# Substitutions in a nanobody against an HPt domain-containing protein

The target was an HPt domain-containing protein from Chitiniphilus eburneus.

Target sequence: MTRILRCMRVSGRSATNRAIIPQPVASSVTGDFLQRYSEPISKPNSDGAPMPPQPIDAQVIAQEVASVDAMLAQLHVQVGMDLRTELVMAFLPLLQETLRTLPPALEAGDADQVINLSHKLKGAALQLGAERLASGCREIELAGRQGLMGHAESSFGEVRQLSLGLLSGLRAH

Starting nanobody, numbered sequentially rather than by an antibody scheme: QVQLVESGGGLVQAGGSLRLSCAASGFTFDILVLYWYRQAPGKEREWVAAIVAVGGLTEYADSVKGRFTISRDNAKNTVYLQMNSLKPEDTAVYYCYVFYGDEYWGQGTQVTVSA

Predicted starting complex, target first:
Amino acid sequence: MTRILRCMRVSGRSATNRAIIPQPVASSVTGDFLQRYSEPISKPNSDGAPMPPQPIDAQVIAQEVASVDAMLAQLHVQVGMDLRTELVMAFLPLLQETLRTLPPALEAGDADQVINLSHKLKGAALQLGAERLASGCREIELAGRQGLMGHAESSFGEVRQLSLGLLSGLRAH
Amino acid sequence: QVQLVESGGGLVQAGGSLRLSCAASGFTFDILVLYWYRQAPGKEREWVAAIVAVGGLTEYADSVKGRFTISRDNAKNTVYLQMNSLKPEDTAVYYCYVFYGDEYWGQGTQVTVSA
Repeated sequence: MTRILRCMRVSGRSATNRAIIPQPVASSVTGDFLQRYSEPISKPNSDGAPMPPQPIDAQVIAQEVASVDAMLAQLHVQVGMDLRTELVMAFLPLLQETLRTLPPALEAGDADQVINLSHKLKGAALQLGAERLASGCREIELAGRQGLMGHAESSFGEVRQLSLGLLSGLRAH
Repeated sequence: QVQLVESGGGLVQAGGSLRLSCAASGFTFDILVLYWYRQAPGKEREWVAAIVAVGGLTEYADSVKGRFTISRDNAKNTVYLQMNSLKPEDTAVYYCYVFYGDEYWGQGTQVTVSA
């Protein structure tokens, strides 16, 4: 029973040693005010409309893309074949679908749909080494299970920006 | 917790067919990719096939291409490996595998192909 042969050790430790580091408070010095969902949703808004989220630093996006690239490289070694095109072609439509469907589920307070959508994206993110995205999806999923829809909505700002960055960065290669 | 359970292995004559199943549980299996591996006696575990969720895209090791077909039933959280035209060199323990934040392997199912 002690013969544990790990024929393959996927390096979940490679590009991202540890749990997702919380984002520092981002400066809005870029002047990108046209991107209303590029800012974090954490700020309260008495008018019922969320404040536009602060942009995520391009380096954070680049790090997330690099984490996915590292996982794809490790899978290439494991499998002996380059599956990047197949896996990216599977991942990008899921990102797009989640970006389209999660906001209306949040607005409707549909906890079941919020849980299902965030859980699905979390699973794909974990498989591809998108660790910051996976962490954000976990926060939304947990908030949905606790009935905390305001927290789920606040947590979506980062998930949205990471998802948009991955859509752009993985297509550009 | 993710669990993978293989079934459908057995003894078959060369030229015969078997269908393996991999049932996933613990999470809803809405996974991008699931893999089949095999390990013959005295050899290292080798990749056999993969299925990618979107469009049913599949990839195969050269040694099984044209003989094996991977498929999935998302409603049952199950992936299948249809193995046709089996050869004695296909004799191995067959494992399903997924990476889902960590590695998850099934316990394996024995396939034995007699001459």

All structures and effects on binding described here were computed, not measured at the bench.

## Trial 1: Asp30 to Ser, Val33 to Thr, Glu59 to Asp

With Asp30 to Ser, Val33 to Thr and Glu59 to Asp swapped in, the nanobody ended up a weaker predicted binder. The original residues had rested against target Lys120, Leu87 and Leu83, respectively. The variant could not be placed reliably, but threonine may have been too polar beside Leu87, and Asp59 retained a negative charge where Glu59 had faced target Glu86. The starting sequence remained the working design.

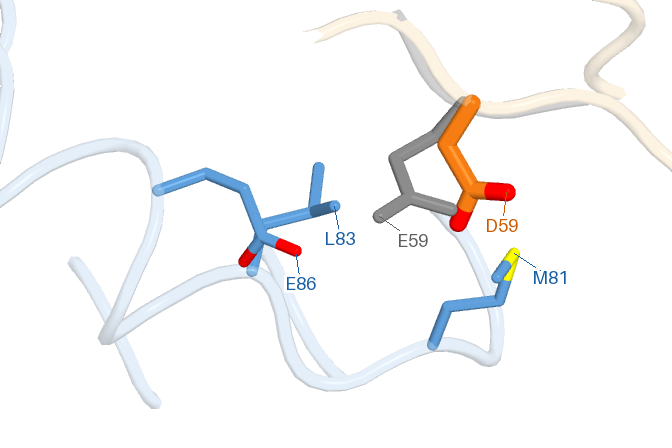
Glu59 (gray) to Asp (orange), overlaid on the earlier pose, with target Met81, Leu83 and Glu86 (blue). These views use one predicted model apiece and draw its polar contacts as dashes; the text counts only contacts that most of the models share.

## Trial 2: Phe27 to His, Leu32 to Phe

By the model's account, Phe27 to His with Leu32 to Phe, both in CDR1, likely enhanced binding. Leu32 had contacted target Ala124, Gln127 and Leu128. Phenylalanine kept these, reached target Ala90 and Phe91, and added a backbone hydrogen bond to Gln127. His27 only grazed target His119, so a ring bridging two helices seemed the likelier cause, though neither substitution was tested alone. Both entered the working design.

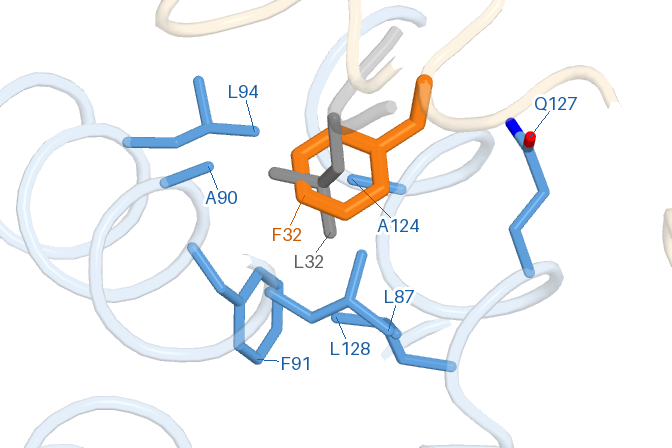
Leu32 to Phe among target Ala90, Phe91, Ala124, Gln127 and Leu128.

## Trial 3: Val33 to Gln, Phe99 to Gln, Gly101 to Ser

Carrying Val33 to Gln, Phe99 to Gln and Gly101 to Ser, the binder formed a far weaker predicted interaction than the working design. Val33 had made a backbone hydrogen bond to target Gln127, while Phe99 in CDR3 covered target Met71, Leu126 and Gln127. No dependable pose emerged; exchanging two hydrophobic side chains for amides plausibly cost nonpolar packing.

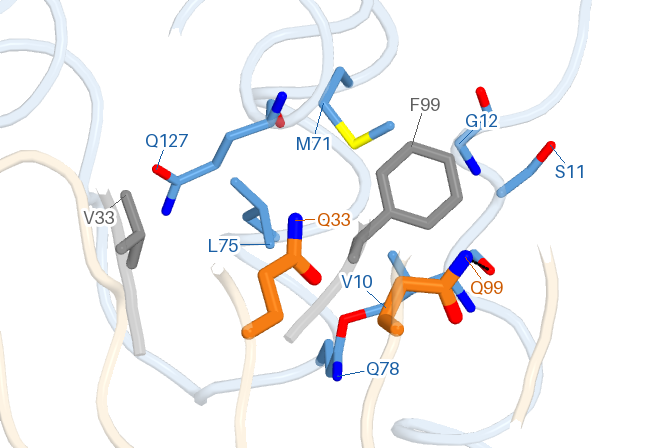
Phe99 to Gln and Val33 to Gln, with target Met71, Leu75, Gln78 and Gln127.

## Trial 4: Val52 to Lys, Val98 to Pro, Tyr100 to Leu

For the Val52 to Lys, Val98 to Pro and Tyr100 to Leu variant, predicted binding deteriorated. Val52 had touched target Leu87, and Tyr100 had lain across target Gly123, Leu126 and Gln127. The new arrangement was uncertain, but a charge beside leucine or a proline distorting the base of CDR3 could have hurt.

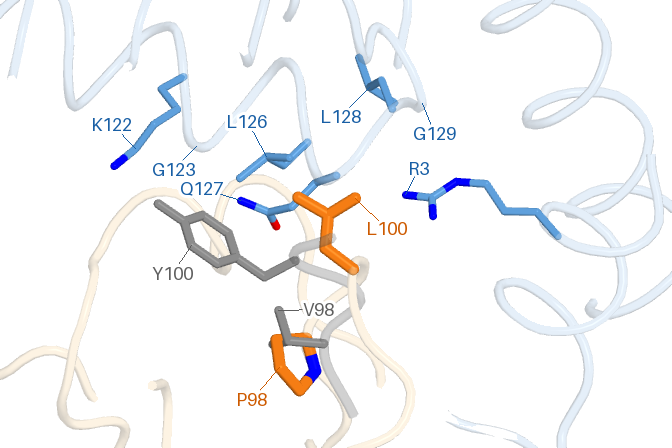
Tyr100 to Leu and Val98 to Pro on the earlier pose, with target Gly123, Leu126 and Gln127.

## Trial 5: Asp30 to Tyr, Tyr97 to Arg

Against the working design, Asp30 to Tyr with Tyr97 to Arg lost on predicted binding. Both positions had been marginal contacts; now Tyr30 leaned on target Lys120 and Arg97 hydrogen-bonded to target Gln78. However, the binder shifted and its Phe99 left target Gln127, which may have outweighed those gains.

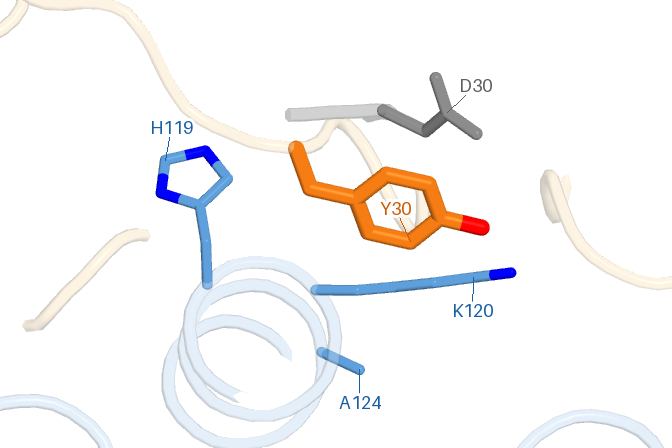
Asp30 to Tyr beside target His119, Lys120 and Ala124.

## Trial 6: Tyr100 to Val, Asp102 to Phe

Swapping in Tyr100 to Val and Asp102 to Phe gave a much weaker predicted binder, with no trustworthy pose. Asp102 had lacked a steady partner, so one possible cause was that valine could not span the target surface from Gly123 to Gln127 as tyrosine had.

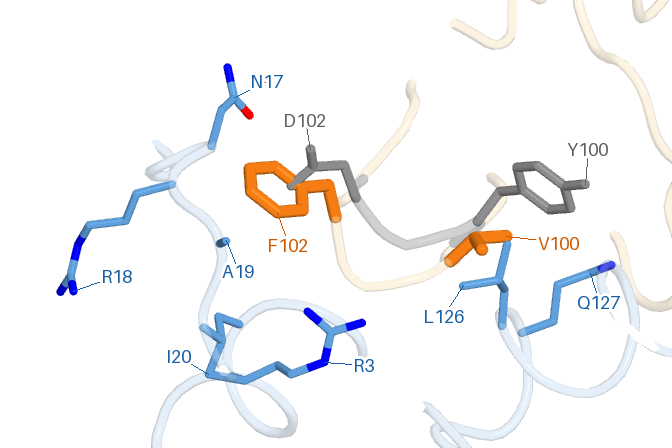
Tyr100 to Val and Asp102 to Phe on the earlier pose, with target Arg18, Leu126 and Gln127.

## Trial 7: Phe32 to Tyr, Tyr97 to Leu

The model indicated that Phe32 to Tyr with Tyr97 to Leu likely diminished binding. Tyr32 hydrogen-bonded to the target backbone at Leu87 and Phe91 but no longer packed against Phe91. Leu97 found no stable contact, and binder Tyr100 slipped off target Gln127. The new bonds perhaps failed to repay burying a hydroxyl in a greasy pocket.

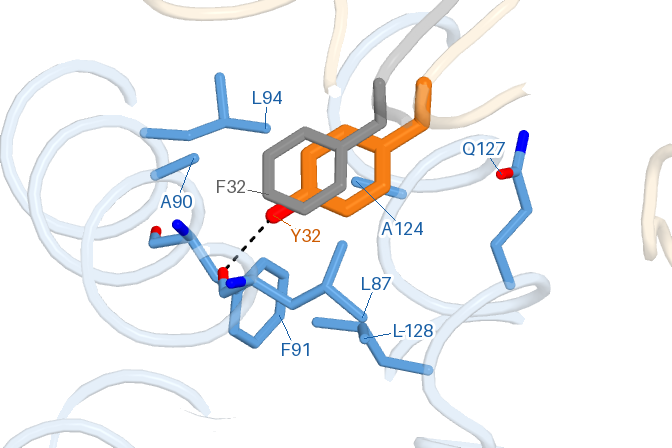
Phe32 to Tyr among target Leu87, Ala90, Phe91 and Leu128.

## Trial 8: Phe32 to Val, Tyr100 to Thr

With Phe32 to Val and Tyr100 to Thr, the modelled interaction was far weaker than the working design's. Both rings had contacted target Gln127 and its neighbours. The variant's placement was unresolved, but two short, branched side chains probably could not fill the same space.

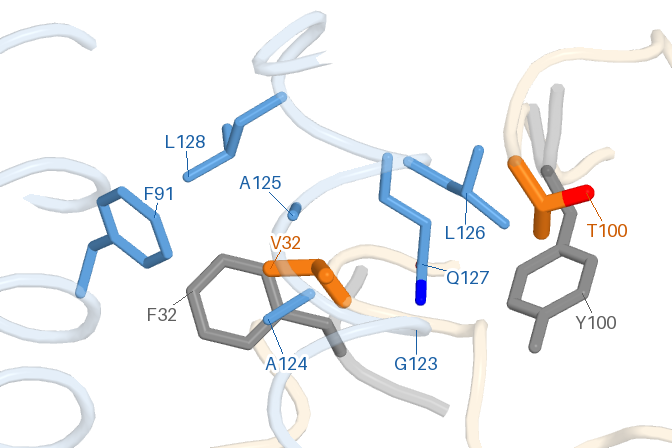
Phe32 to Val and Tyr100 to Thr on the earlier pose, with target Phe91, Leu126 and Gln127.

## Trial 9: Thr28 to Ser, Leu57 to Tyr, Asp102 to Glu

For Thr28 to Ser, Leu57 to Tyr and Asp102 to Glu together, predicted binding improved. Ser28 made a backbone hydrogen bond to target His119, which threonine had only brushed. Tyr57 in CDR2 met target Glu86 as leucine had, and Glu102 stayed unengaged. The pose also shifted, bringing binder Tyr35 onto target Val79 and binder Tyr37 onto target Gln78. No single substitution could be credited, and all three were carried forward.

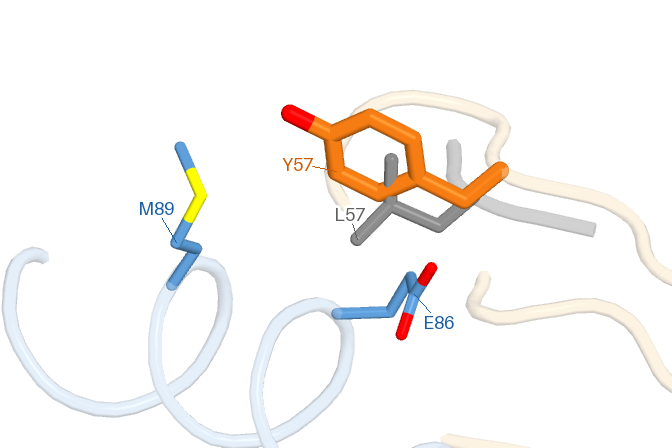
Leu57 to Tyr beside target Glu86 and Met89.

## Trial 10: Val33 to Leu, Val52 to Ile

Against the new working design, Val33 to Leu with Val52 to Ile lost heavily on predicted binding. Leu33 kept valine's contacts with target Leu87 and Gln127, and Ile52 added target Glu86, so the local contacts did not explain it. Elsewhere, binder Tyr37 left target Gln78 and binder Gly101 lost its backbone hydrogen bond with target Leu126, possibly reflecting crowding.

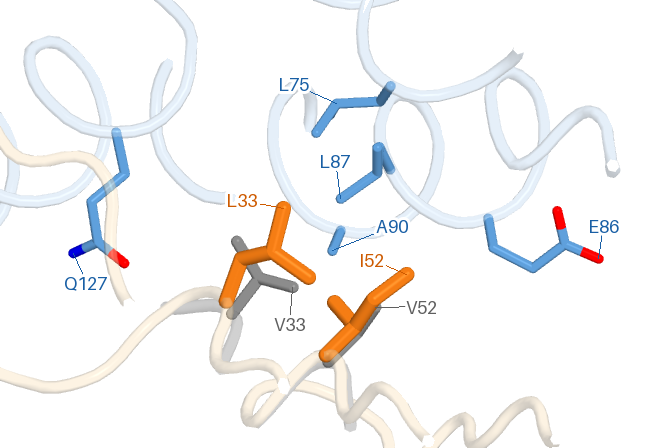
Val33 to Leu and Val52 to Ile, with target Glu86, Leu87 and Gln127.

## Trial 11: Val33 to Leu, Tyr100 to Phe

With Val33 to Leu and Tyr100 to Phe swapped in, the nanobody ended up a far weaker predicted binder. It had no reliable pose to show what became of the contacts with target Leu87 and Gln127. Suspicion fell on Leu33, shared with the previous trial, although losing the tyrosine hydroxyl might also have mattered.

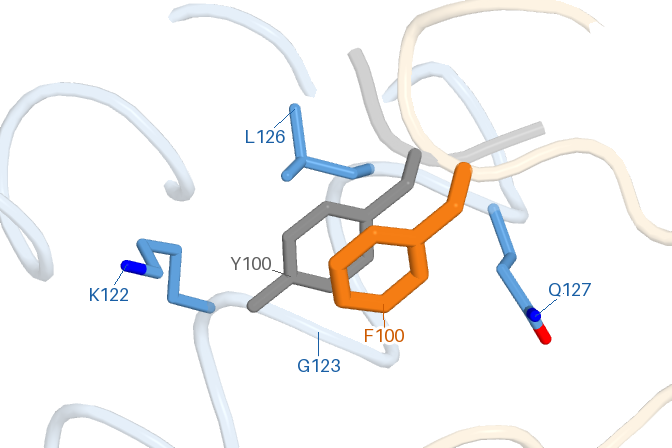
Tyr100 to Phe near target Lys122, Gly123, Leu126 and Gln127.

## Trial 12: Val52 to Ile, Tyr100 to Phe

According to the model, Val52 to Ile with Tyr100 to Phe likely enhanced binding. Ile52 reached target Glu86 as well as Leu87, while Phe100 kept only target Gln127. The shifted binder gave up some contacts, including its Ser28 hydrogen bond, but its Phe32 gained target Leu87 and its Tyr35 gained target Met81. This became the working design. Each substitution had fared badly alongside Leu33, which implicated that leucine in both earlier losses.

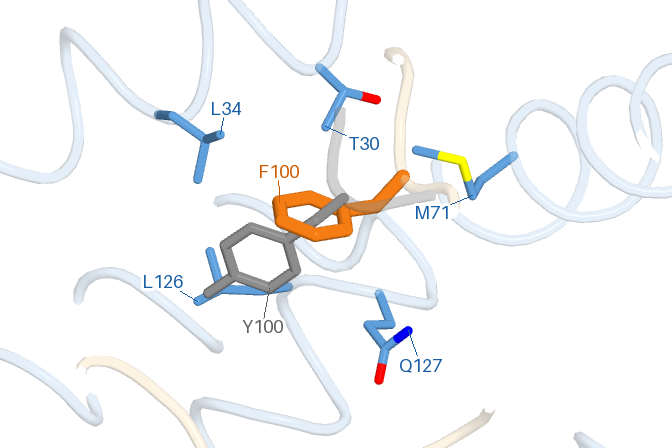
Tyr100 to Phe, the earlier binder overlaid on the new pose, with target Met71, Leu126 and Gln127.

## Trial 13: Val33 to Thr, Gly101 to Gln

Carrying Val33 to Thr and Gly101 to Gln, the binder made a much weaker predicted interaction and could not be positioned with confidence. Threonine has roughly valine's shape, so its hydroxyl may have been unwelcome against target Leu87. Equally, glutamine may not have fitted where glycine had skimmed target Met71 and Gln74.

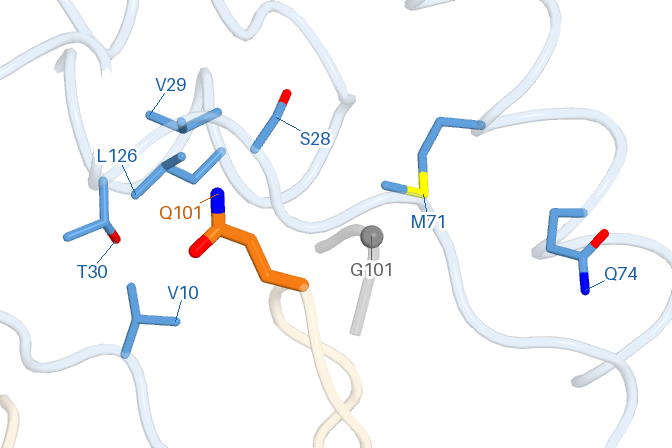
Gly101 to Gln near target Met71, Gln74 and Leu126.

## Trial 14: Asp30 to Trp, Phe32 to Val, Phe100 to Leu

For the Asp30 to Trp, Phe32 to Val and Phe100 to Leu variant, computed binding declined. Trp30 stayed against target His119 and Lys120 but lacked aspartate's hydrogen bond to His119. Val32 fell short of target Leu87, Ala90, Phe91 and Leu128, a loss that Leu100's added contact with target Leu126 apparently could not offset.

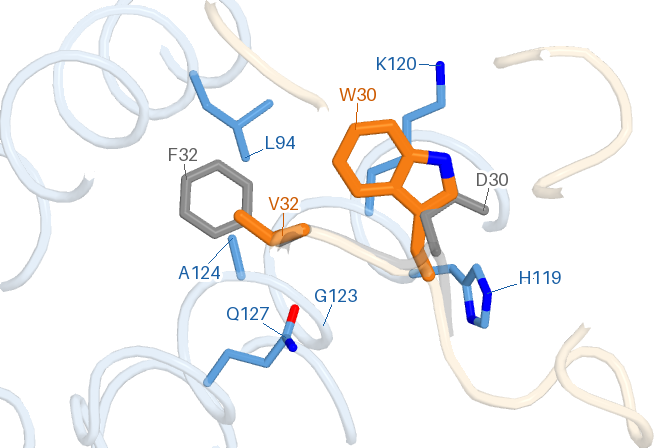
Phe32 to Val and Asp30 to Trp, the earlier binder overlaid on the new pose, with target His119, Lys120, Ala124 and Gln127.

## Trial 15: Val33 to Leu, Val54 to Asn

Against the working design, Val33 to Leu with Val54 to Asn lost by a wide margin on predicted binding. Asn54 traded packing against target Ala90 for a hydrogen bond to its backbone. Leu33 again preserved its local contacts while others suffered: binder Tyr35 left target Met81 and Leu83, and binder Tyr97 left target Val79. The longer side chain may have changed how the whole nanobody sat.

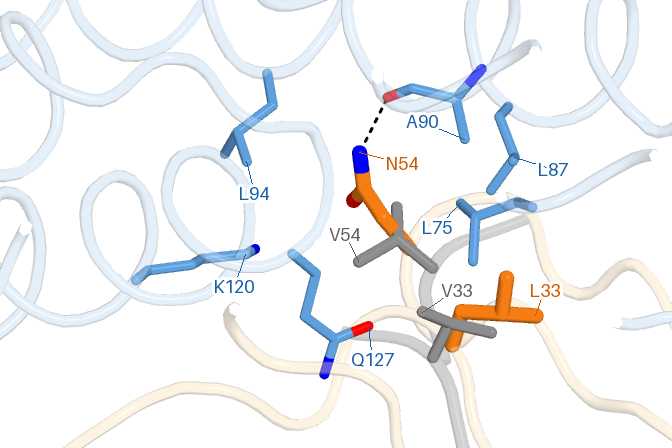
Val33 to Leu and Val54 to Asn, with target Leu87, Ala90 and Gln127.

## Trial 16: Val54 to Asn, Glu103 to Gln

Swapping in Val54 to Asn and Glu103 to Gln left a weaker predicted binder. Position 54 lost its hold on target Ala90, and position 103 exchanged its hydrogen bond and packing with target Gln78 for contact with target Met8. Either loss could have contributed.

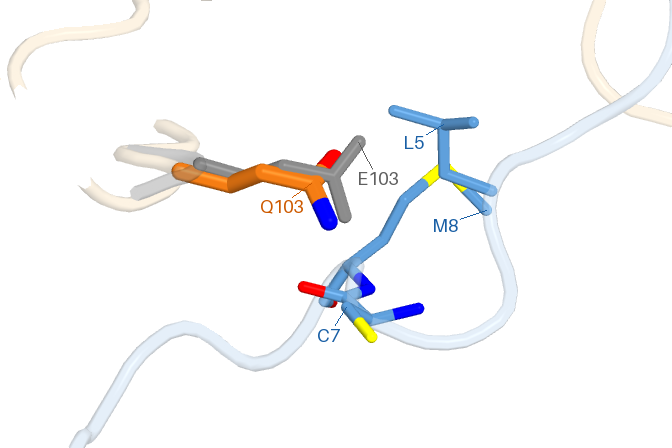
Glu103 to Gln, the earlier binder overlaid on the new pose, with target Leu5, Cys7 and Met8.

## Trial 17: Val54 to Asn, Gly55 to Thr

The model suggested that Val54 to Asn with Gly55 to Thr likely left binding about the same. Both new residues contacted target Ala90, with Asn54 also hydrogen-bonding to its backbone, but binder Phe32 lost target Leu87 and binder Tyr35 lost target Met81. Gains and losses seemed to cancel, and the working design was retained.

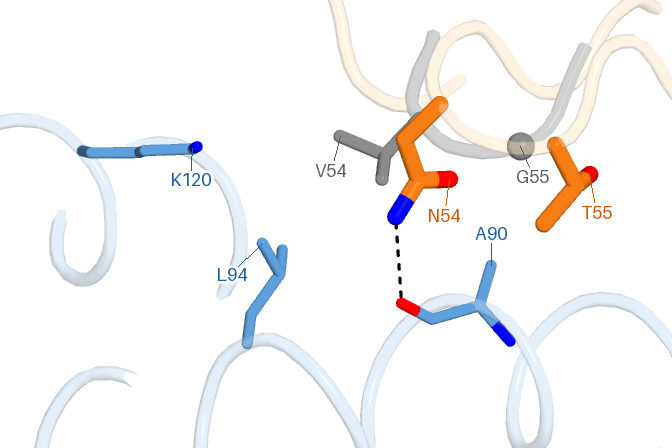
Val54 to Asn and Gly55 to Thr near target Ala90, Leu94 and Lys120.

## The resulting design

The best design came from trial 12 and carried Phe27 to His, Thr28 to Ser, Leu32 to Phe, Val52 to Ile, Leu57 to Tyr, Tyr100 to Phe and Asp102 to Glu. Its predicted binding was far better than the starting nanobody's, with moderate confidence in the interface.

Final sequence: QVQLVESGGGLVQAGGSLRLSCAASGHSFDIFVLYWYRQAPGKEREWVAAIIAVGGYTEYADSVKGRFTISRDNAKNTVYLQMNSLKPEDTAVYYCYVFFGEEYWGQGTQVTVSA

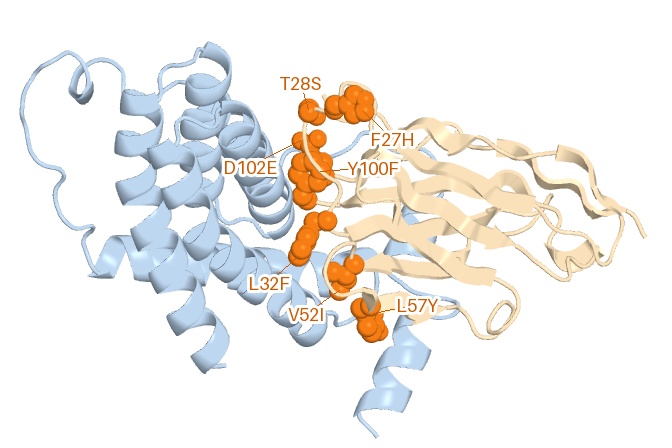
The final complex, with the target pale blue, the binder pale orange and the substituted side chains as orange spheres.

## What this target wanted from a binder

The predictions favored a closely fitted hydrophobic face against the target's helices. At its centre, binder Phe32 bridged target Phe91 and Leu128, binder Val33 and Ile52 sat against target Leu87, and positions 32 and 33 made backbone hydrogen bonds to target Gln127. Binder Tyr35, Trp47, Tyr97 and Phe99 spread aromatic rings over the target from Met71 to Leu83, and binder Tyr57 lay against target Glu86. Position 100 did best with a ring, its hydroxyl apparently dispensable. Acidic binder residues Asp30 and Glu103 hydrogen-bonded to target His119 and Gln78, respectively.

Because substitutions always came in groups, the warnings remained inferences. The clearest was to keep binder Val33, since every variant with something larger or more polar there lost predicted binding. The predictions also disfavored variants that shrank Phe32 or gave it a hydroxyl, or removed the rings at 97, 99 or 100, and new hydrogen bonds did not reliably make up for lost packing.